The surface that this nanobody covers on coenzyme PQQ synthesis protein D (PqqD) from Nocardiopsis spans several β-strands, their adjoining loops and the helices beside them. Every structure and binding outcome described here comes from computational prediction, and none has been measured.

The target sequence is: MTGFTPAPGVRYAGTDDGAMLLDLSAGKFFGLNPTAATMWRFLACGTSPEETALRLASDLGVSAEQLVEDVRSLTAALLDRGLLSEEVSAP

The starting nanobody is: QVQLVESGGGSVQAGGSLRLSCAASGKTFSIYLMGWFRQAPGKEREGVAALLLRPRRAYYADSVKGRFTVSLDNAKNTVYLQMNSLKPEDTALYYCAAFRLRRDRDYYFEGLFYWGQGTQVTVSA

Structure prediction before any mutation:
């Protein structure tokens, strides 16, 4: 099964403005607004961007199609910054 | 703009203690996190301790957990690093840093780091 997991050393901290992802040893700090913090929680547990968008859209009463784009964009940003890792299925 | 001024570095023998101070001034109202970083010769800079300001919460690198304590004096905008049970491996140039969020309309924010000049900590065997 393929999904995502937090990169090694990344910590999640709830804040008054949403959340912060931090890897103190690597000096990586990345702020999330409340909506993005919720997206992170689903993604970090292995939920796909598509399913994440569906669950969040239902809760918010908004279009899942637009939210999927937002979740994919966040996922890409997190991968690019080394805050998420893909779980790779064995060949 | 945020200015950070460090003090408290010096030389001690292994097992000793030092307390570093970092006074913040300028546009400090938007600082989200303050922290301490260190760089030993030939190594990359690493984070040692961080203090999230809202809510107040401290984070530590595994190598210093239980020995170092970060704290804040809000009235003075000063963050401290109490370093106990020091080891030769703790020898490094210690930097204070402040992380300021840059607000925008996206789901995430990249921030700006402000750095102090560094203060040397030397721990002899």
């Amino acid at each position: 099964m393929t999904g995502f997991t937090p990169a090694p050393g990344v910590r999640y901290a709830g804040t008054d403005d949403g959340a912060m992802l931090l890897d103190l040893s690597a000096g990586k700090f990345f702020g999330l607004n409340p909506t993005a913090a919720t997206m992170w929680r689903f993604l970090a547990c292995g939920t796909s961007p598509e399913e994440t968008a569906l669950r969040l859209a239902s809760d918010l009463g908004v279009s899942a199609e637009q939210l999927v784009e937002d979740v994919r964009s966040l996922t890409a940003a997190l991968l690019d910054r080394g805050l998420l890792s893909e779980e790779v299925s064995a060949p | 703009q945020v200015q950070l001024v460090e003090s408290g570095g010096g030389s001690v023998q292994a097992g000793g203690s030092l307390r570093l101070s970092c006074a913040a001034s300028g546009k400090t109202f938007s600082i989200y996190l303050m922290g301490w970083f260190r760089q030993a010769p030939g190594k990359e800079r690493e984070g040692v301790a961080a203090l999230l300001l809202r809510p107040r919460r401290a984070y530590y690198a595994d190598s210093v957990k239980g020995r170092f304590t970060v704290s804040l004096d809000n009235a003075k905008n000063t963050v401290y690093l109490q370093m106990n049970s020091l080891k030769p491996e703790d020898t490094a140039l210690y930097y204070c840093a402040a992380f300021r969020l840059r607000r925008d309309r996206d789901y995430y924010f990249e921030g700006l780091f402000y750095w102090g000049q560094g203060t040397q900590v030397t721990v002899s065997a």

Residues are numbered sequentially along each chain, without an antibody numbering scheme. The binder's CDR1 and CDR2 approach the target loop around Thr15, its framework meets the strand residues Gly27 and Phe29, and CDR3 reaches across to the helices. All substitutions are in the binder, and each variant is made from, and compared with, the best design so far.

What happens with p.Ala50Trp/p.Tyr107His? Predicted binding is reduced. Ala50 in CDR2 only grazed target Leu24, while Tyr107 in CDR3 lay against target Thr35, Ala36, Met39 and Asp70. The variant yields no reliable bound structure, so neither its contacts nor the share of each substitution can be judged.

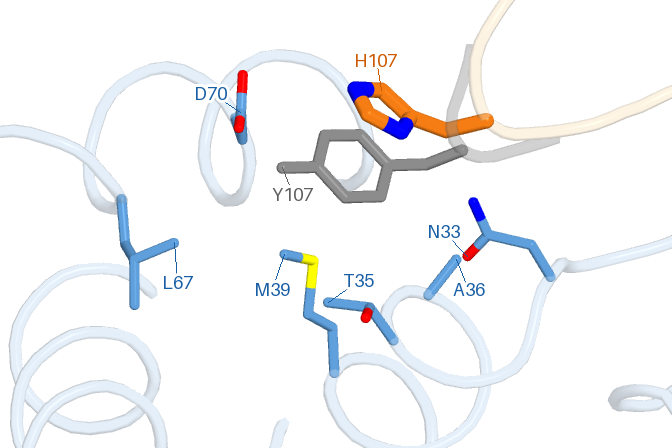
The p.Tyr107His site near target Asn33, Ala36, Met39 and Asp70, with the old side chain gray, the new one orange and target residues blue. Dashes in these pictures mark polar contacts in a single prediction; some don't hold up in repeat predictions, and the text doesn't count them.

How does p.Tyr32Leu fare in CDR1? Predicted binding is essentially unchanged. Tyrosine hydrogen-bonded to target Thr15 and touched Asp17 and Met20; leucine keeps only Met20. The salt bridge from binder Arg103 to target Asp17 also disappears, suggesting that these polar contacts add little.

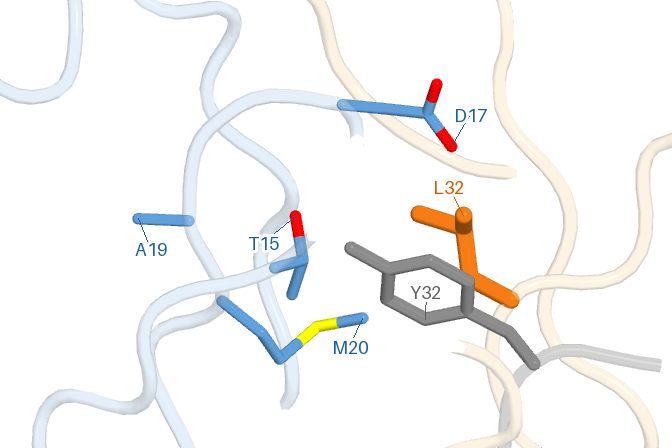
The p.Tyr32Leu site with target Thr15, Asp17 and Met20.

And p.Tyr32Asn/p.Tyr107Leu? This pair outperforms the start in silico and is carried forward. Asn32 hardly reaches target Met20. Leu107 gives up tyrosine's hydrogen bond to target Asp70 but keeps the packing and the backbone bond to Asn33, while binder Leu101 gains contact with target Met20 and Gly31. Leucine plausibly suits the partly nonpolar helical patch, but neither substitution can take the credit alone.

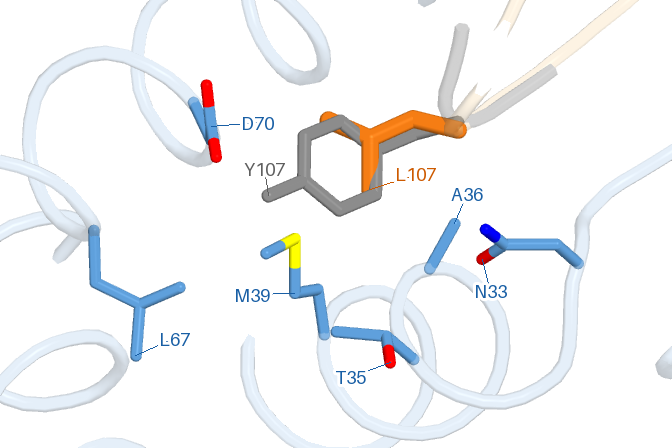
The p.Tyr107Leu site with target Asn33, Ala36, Met39 and Asp70.

What does p.Asp106Gly do in CDR3? Predicted affinity rises, and the glycine stays. Both residues hydrogen-bond to target Asn33 through the backbone, and binder Pro55 now rests on target Thr15. The local contacts do not explain the gain; glycine may let the loop bend more comfortably.

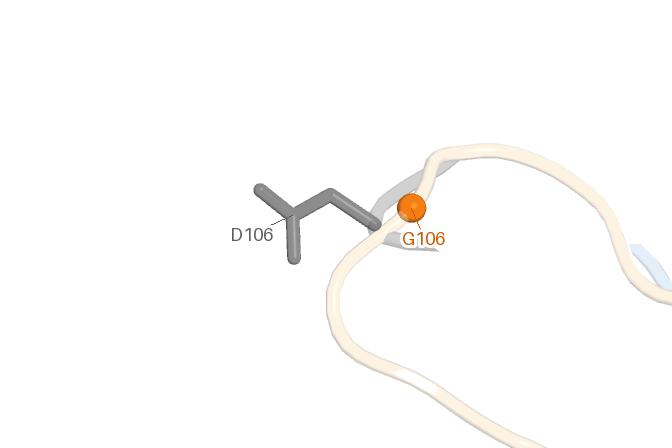
The p.Asp106Gly site, with no target residue close enough to draw.

What about p.Gly106Leu at the same position? Predicted affinity falls. The bond to target Asn33 persists, but leucine adds no packing, and a backbone bond between framework Gly47 and target Ser25 is lost. With glycine ahead of both aspartate and leucine, this spot seems to favor flexibility or small size.

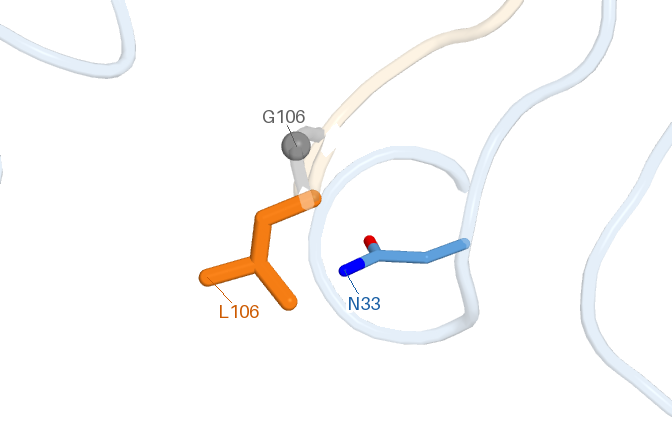
The p.Gly106Leu site with target Asn33.

How does CDR3 respond to p.Phe109His? The variant underperforms in silico. Phenylalanine lay across target Gly31, Leu32 and Asn33, whereas histidine holds only Gly31, with the backbone hydrogen bond intact. Whether that smaller footprint causes the drop is uncertain.

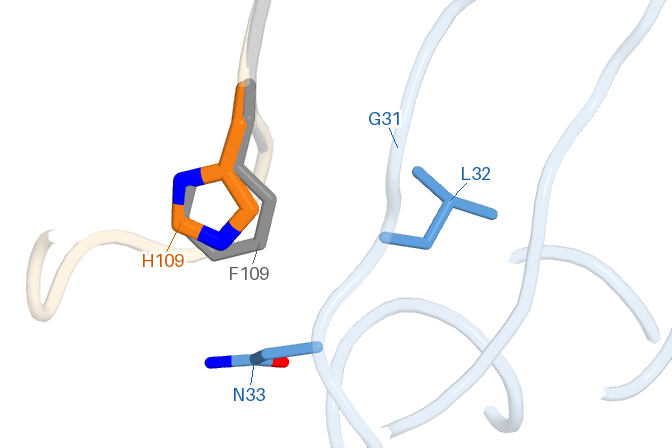
The p.Phe109His site with target Gly31, Leu32 and Asn33.

Where does p.Phe109Asn leave things? Predicted binding is about the same. Asparagine keeps the same bond and packing at target Gly31 as histidine did, and likewise loses Leu32 and Asn33. Those losses alone therefore cannot explain histidine's result.

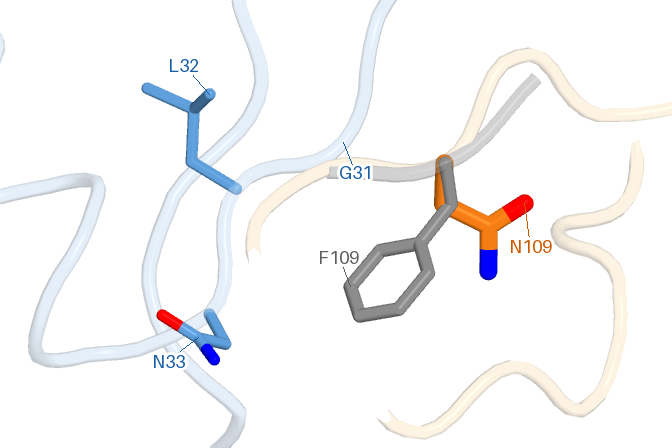
The p.Phe109Asn site beside target Gly31, Leu32 and Asn33.

What follows from p.Leu107Glu? Predicted affinity falls sharply. The backbone bond to target Asn33 survives, but the packing on Thr35, Ala36, Met39 and Asp70 is gone, and the new carboxylate sits near that of Asp70. Charge repulsion and lost nonpolar contact probably compound each other.

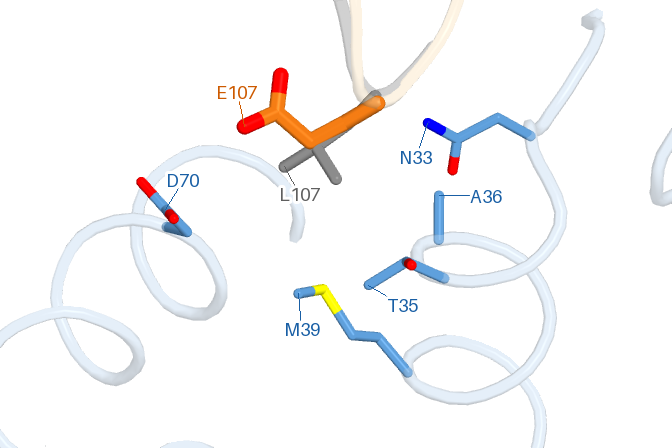
The p.Leu107Glu site with target Ala36, Met39 and Asp70.

What is the effect of p.Glu110Thr in CDR3? Predicted binding holds roughly level. Threonine still packs against target Phe30 but cannot make glutamate's salt bridge to target Arg81. That ion pair seems dispensable, perhaps because water competes well for both charges.

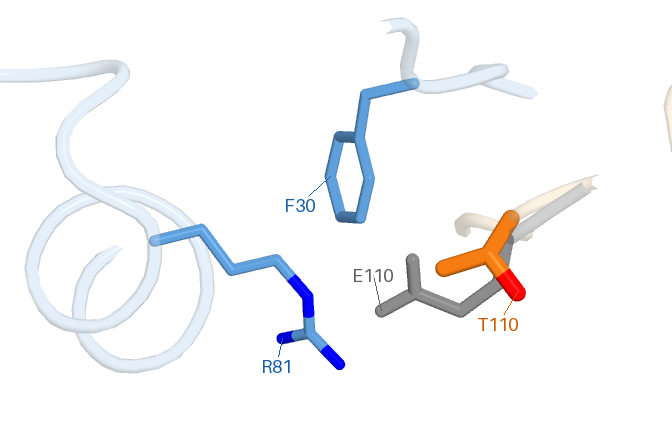
The p.Glu110Thr site with target Phe30 and Arg81.

And p.Arg103Leu, in the same loop? Predicted binding is reduced. Both side chains touch target Asp17, while binder Pro55 loses target Thr15 and binder Leu52 gains target Met20. A positive residue may suit this acidic neighbor better, although the best design so far has no salt bridge here to lose.

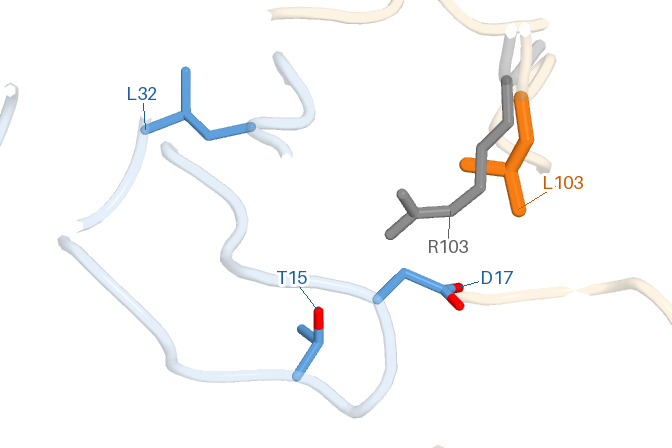
The p.Arg103Leu site with target Thr15, Asp17 and Leu32.

How does p.Tyr108Leu compare? Predicted binding is improved, and this becomes the best design so far. Tyrosine in this CDR3 position touched target Phe30, Leu74 and Ala77. Leucine keeps Phe30 and Ala77 and adds Leu32 and Leu78, while binder Leu107 takes over target Leu74 and leaves Thr35. A branched, wholly nonpolar side chain appears to fit this hydrophobic groove between strand and helix better.

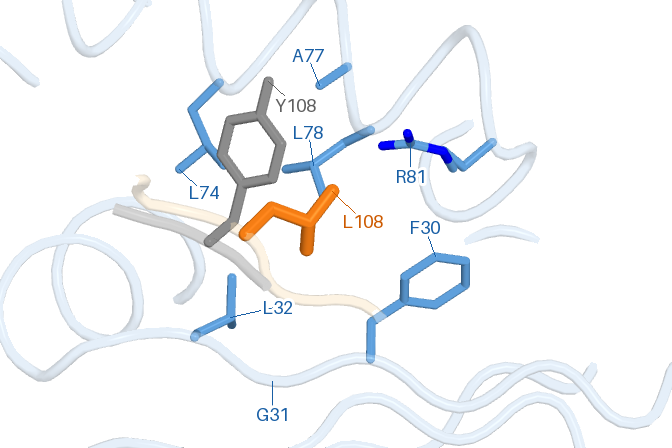
The p.Tyr108Leu site with target Phe30, Leu32, Leu74, Ala77 and Leu78.

What does p.Pro55Asp bring to CDR2? It underperforms in silico. Proline rested on target Thr15, but aspartate finds no lasting partner, and binder Leu33 loses contact with target Leu22. The short, charged side chain may be unable to replace proline's packing.

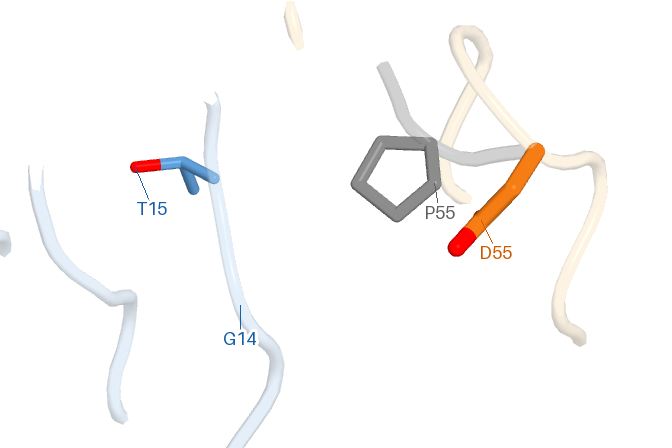
The p.Pro55Asp site with target Gly14 and Thr15.

What happens with p.Phe109Thr? Predicted affinity barely moves. Threonine retains the backbone bond and packing at target Gly31, giving up Leu32 and Asn33, and binder Leu108 also loses target Leu32. As with asparagine, the aromatic ring appears optional.

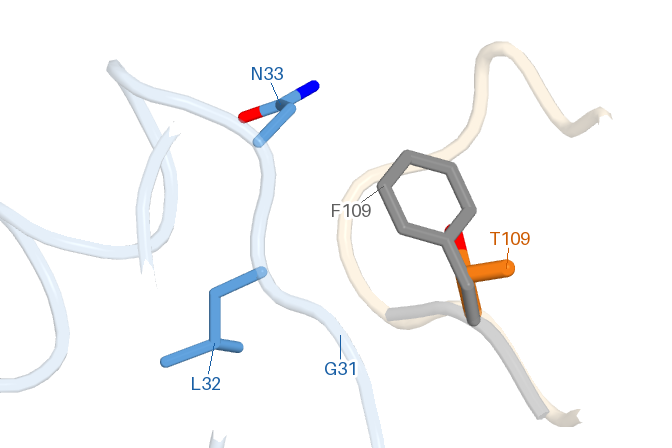
The p.Phe109Thr site with target Gly31, Leu32 and Asn33.

How about p.Arg57Ser in CDR2? The variant performs on a par in silico. Neither residue holds a persistent target contact. Binder Leu52 and Tyr59 pick up target Thr15 and Ala13 respectively, and binder Leu101 loses target Phe30, with no evident net effect.

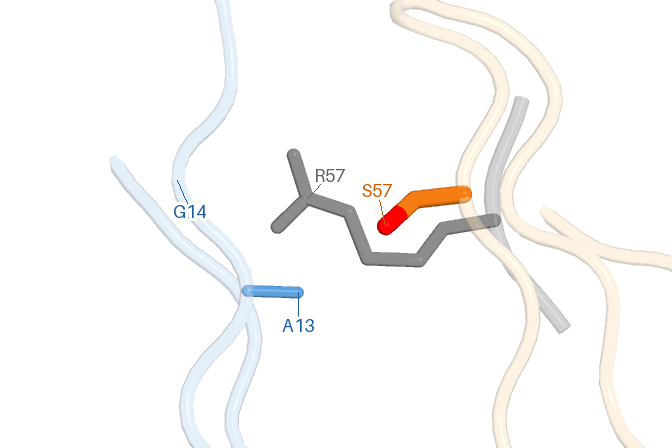
The p.Arg57Ser site with target Ala13 and Gly14.

What comes of p.Thr28Ile in CDR1? Predicted binding is much as before. Neither threonine nor isoleucine engages the target, so the added hydrophobic surface presumably has nothing to pack against.

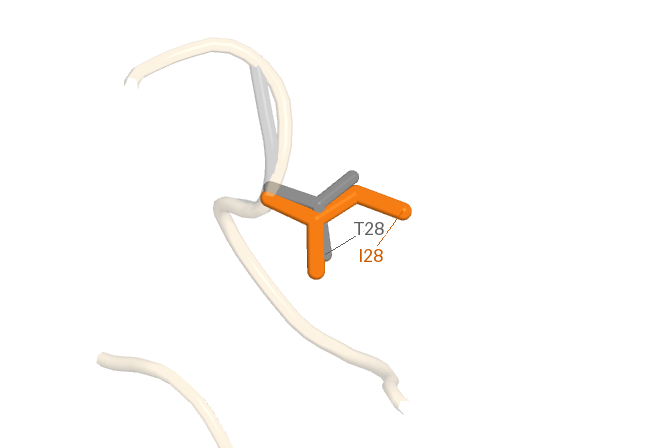
The p.Thr28Ile site, with no target residue near enough to show.

How does the charge reversal p.Arg100Glu play out? Predicted affinity stays about level. Although this position is in CDR3, neither side chain makes steady contact with the target, which probably explains its indifference to charge.

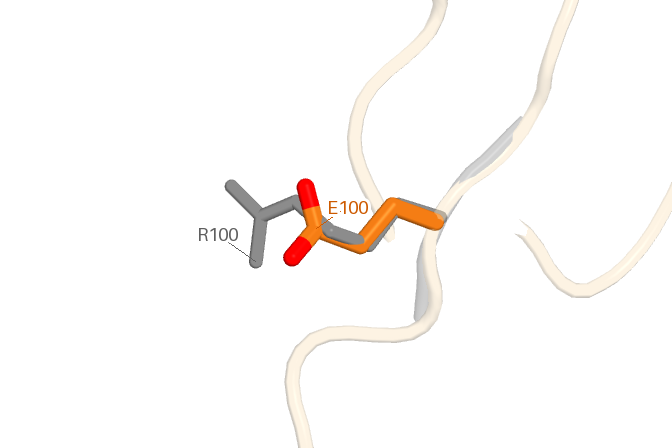
The p.Arg100Glu site, with no target residue within drawing range.

And p.Pro55Glu? Predicted binding is practically unchanged. Glutamate keeps proline's contact with target Thr15, perhaps through the extra methylene that aspartate lacks. Negative charge alone is thus an unlikely reason for aspartate's result.

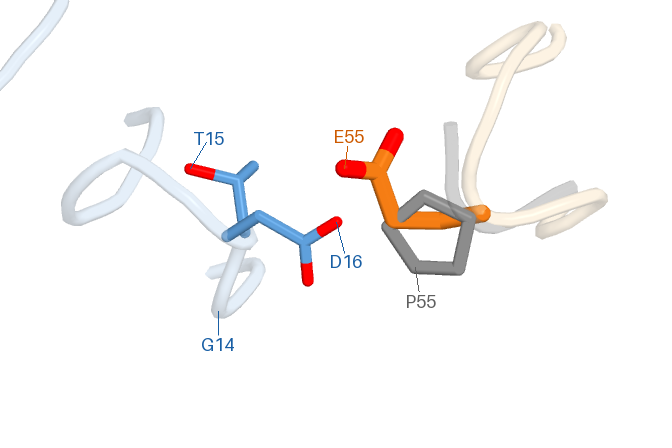
The p.Pro55Glu site with target Gly14, Thr15 and Asp16.

What does p.Phe109Ser show? It roughly matches the best design so far in silico. Serine loses target Leu32 and Asn33 but preserves the backbone bond and packing at Gly31. Three small polar residues are tolerated here, which points to the backbone as the main contributor and leaves histidine's penalty unexplained.

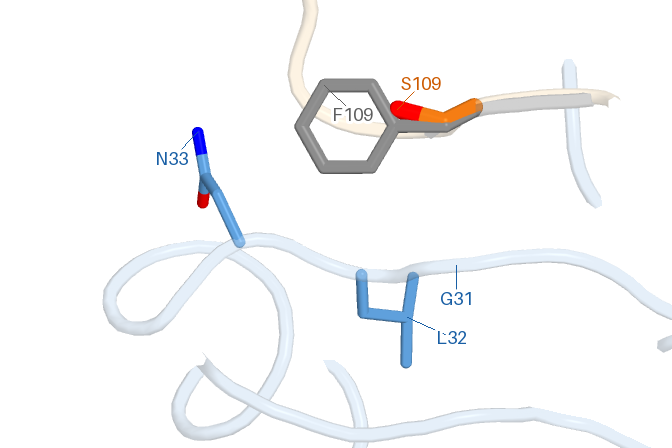
The p.Phe109Ser site with target Gly31, Leu32 and Asn33.

The best design overall carries p.Tyr32Asn/p.Asp106Gly/p.Tyr107Leu/p.Tyr108Leu. It far outperforms the start in silico, and its interface is predicted with confidence.

Its sequence is: QVQLVESGGGSVQAGGSLRLSCAASGKTFSINLMGWFRQAPGKEREGVAALLLRPRRAYYADSVKGRFTVSLDNAKNTVYLQMNSLKPEDTALYYCAAFRLRRDRGLLFEGLFYWGQGTQVTVSA

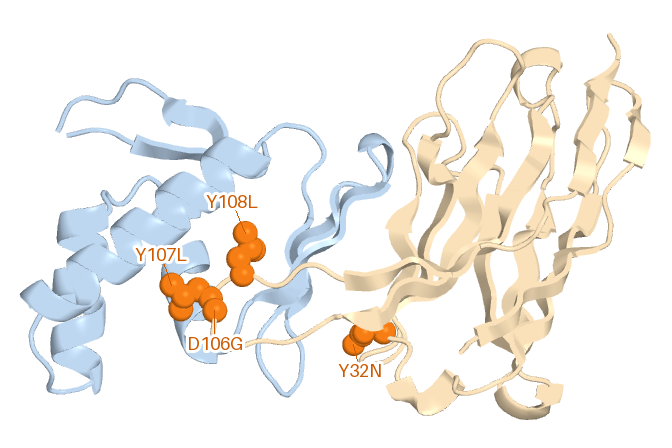
The whole final complex, with the target pale blue, the binder pale orange and side chains that differ from the start as orange spheres.

So what does this target want from a binder? The predictions favor a CDR3 with glycine at 106 followed by two leucines: Leu107 against target Ala36, Asp70 and Leu74, and Leu108 in the groove of target Phe30, Leu32, Ala77 and Leu78. Backbone hydrogen bonds join binder positions 107 and 109 to target Asn33 and Gly31, and framework Gly47 to target Leu24. Binder Leu33, Phe37, Phe99 and Phe113 surround target Phe29 with nonpolar side chains, though their importance is untested.

The predictions also favor keeping binder Arg103, which ends up salt-bridged to target Asp17, and a residue at 55 that reaches target Thr15, as proline and glutamate do. They leave latitude at binder positions 28, 32, 57, 100 and 110, and accept small polar residues at 109. They weigh against leucine at 103 or 106, aspartate at 55, histidine at 109, the pairing of Trp50 with His107 and, most strongly, an acidic side chain at 107 beside target Asp70.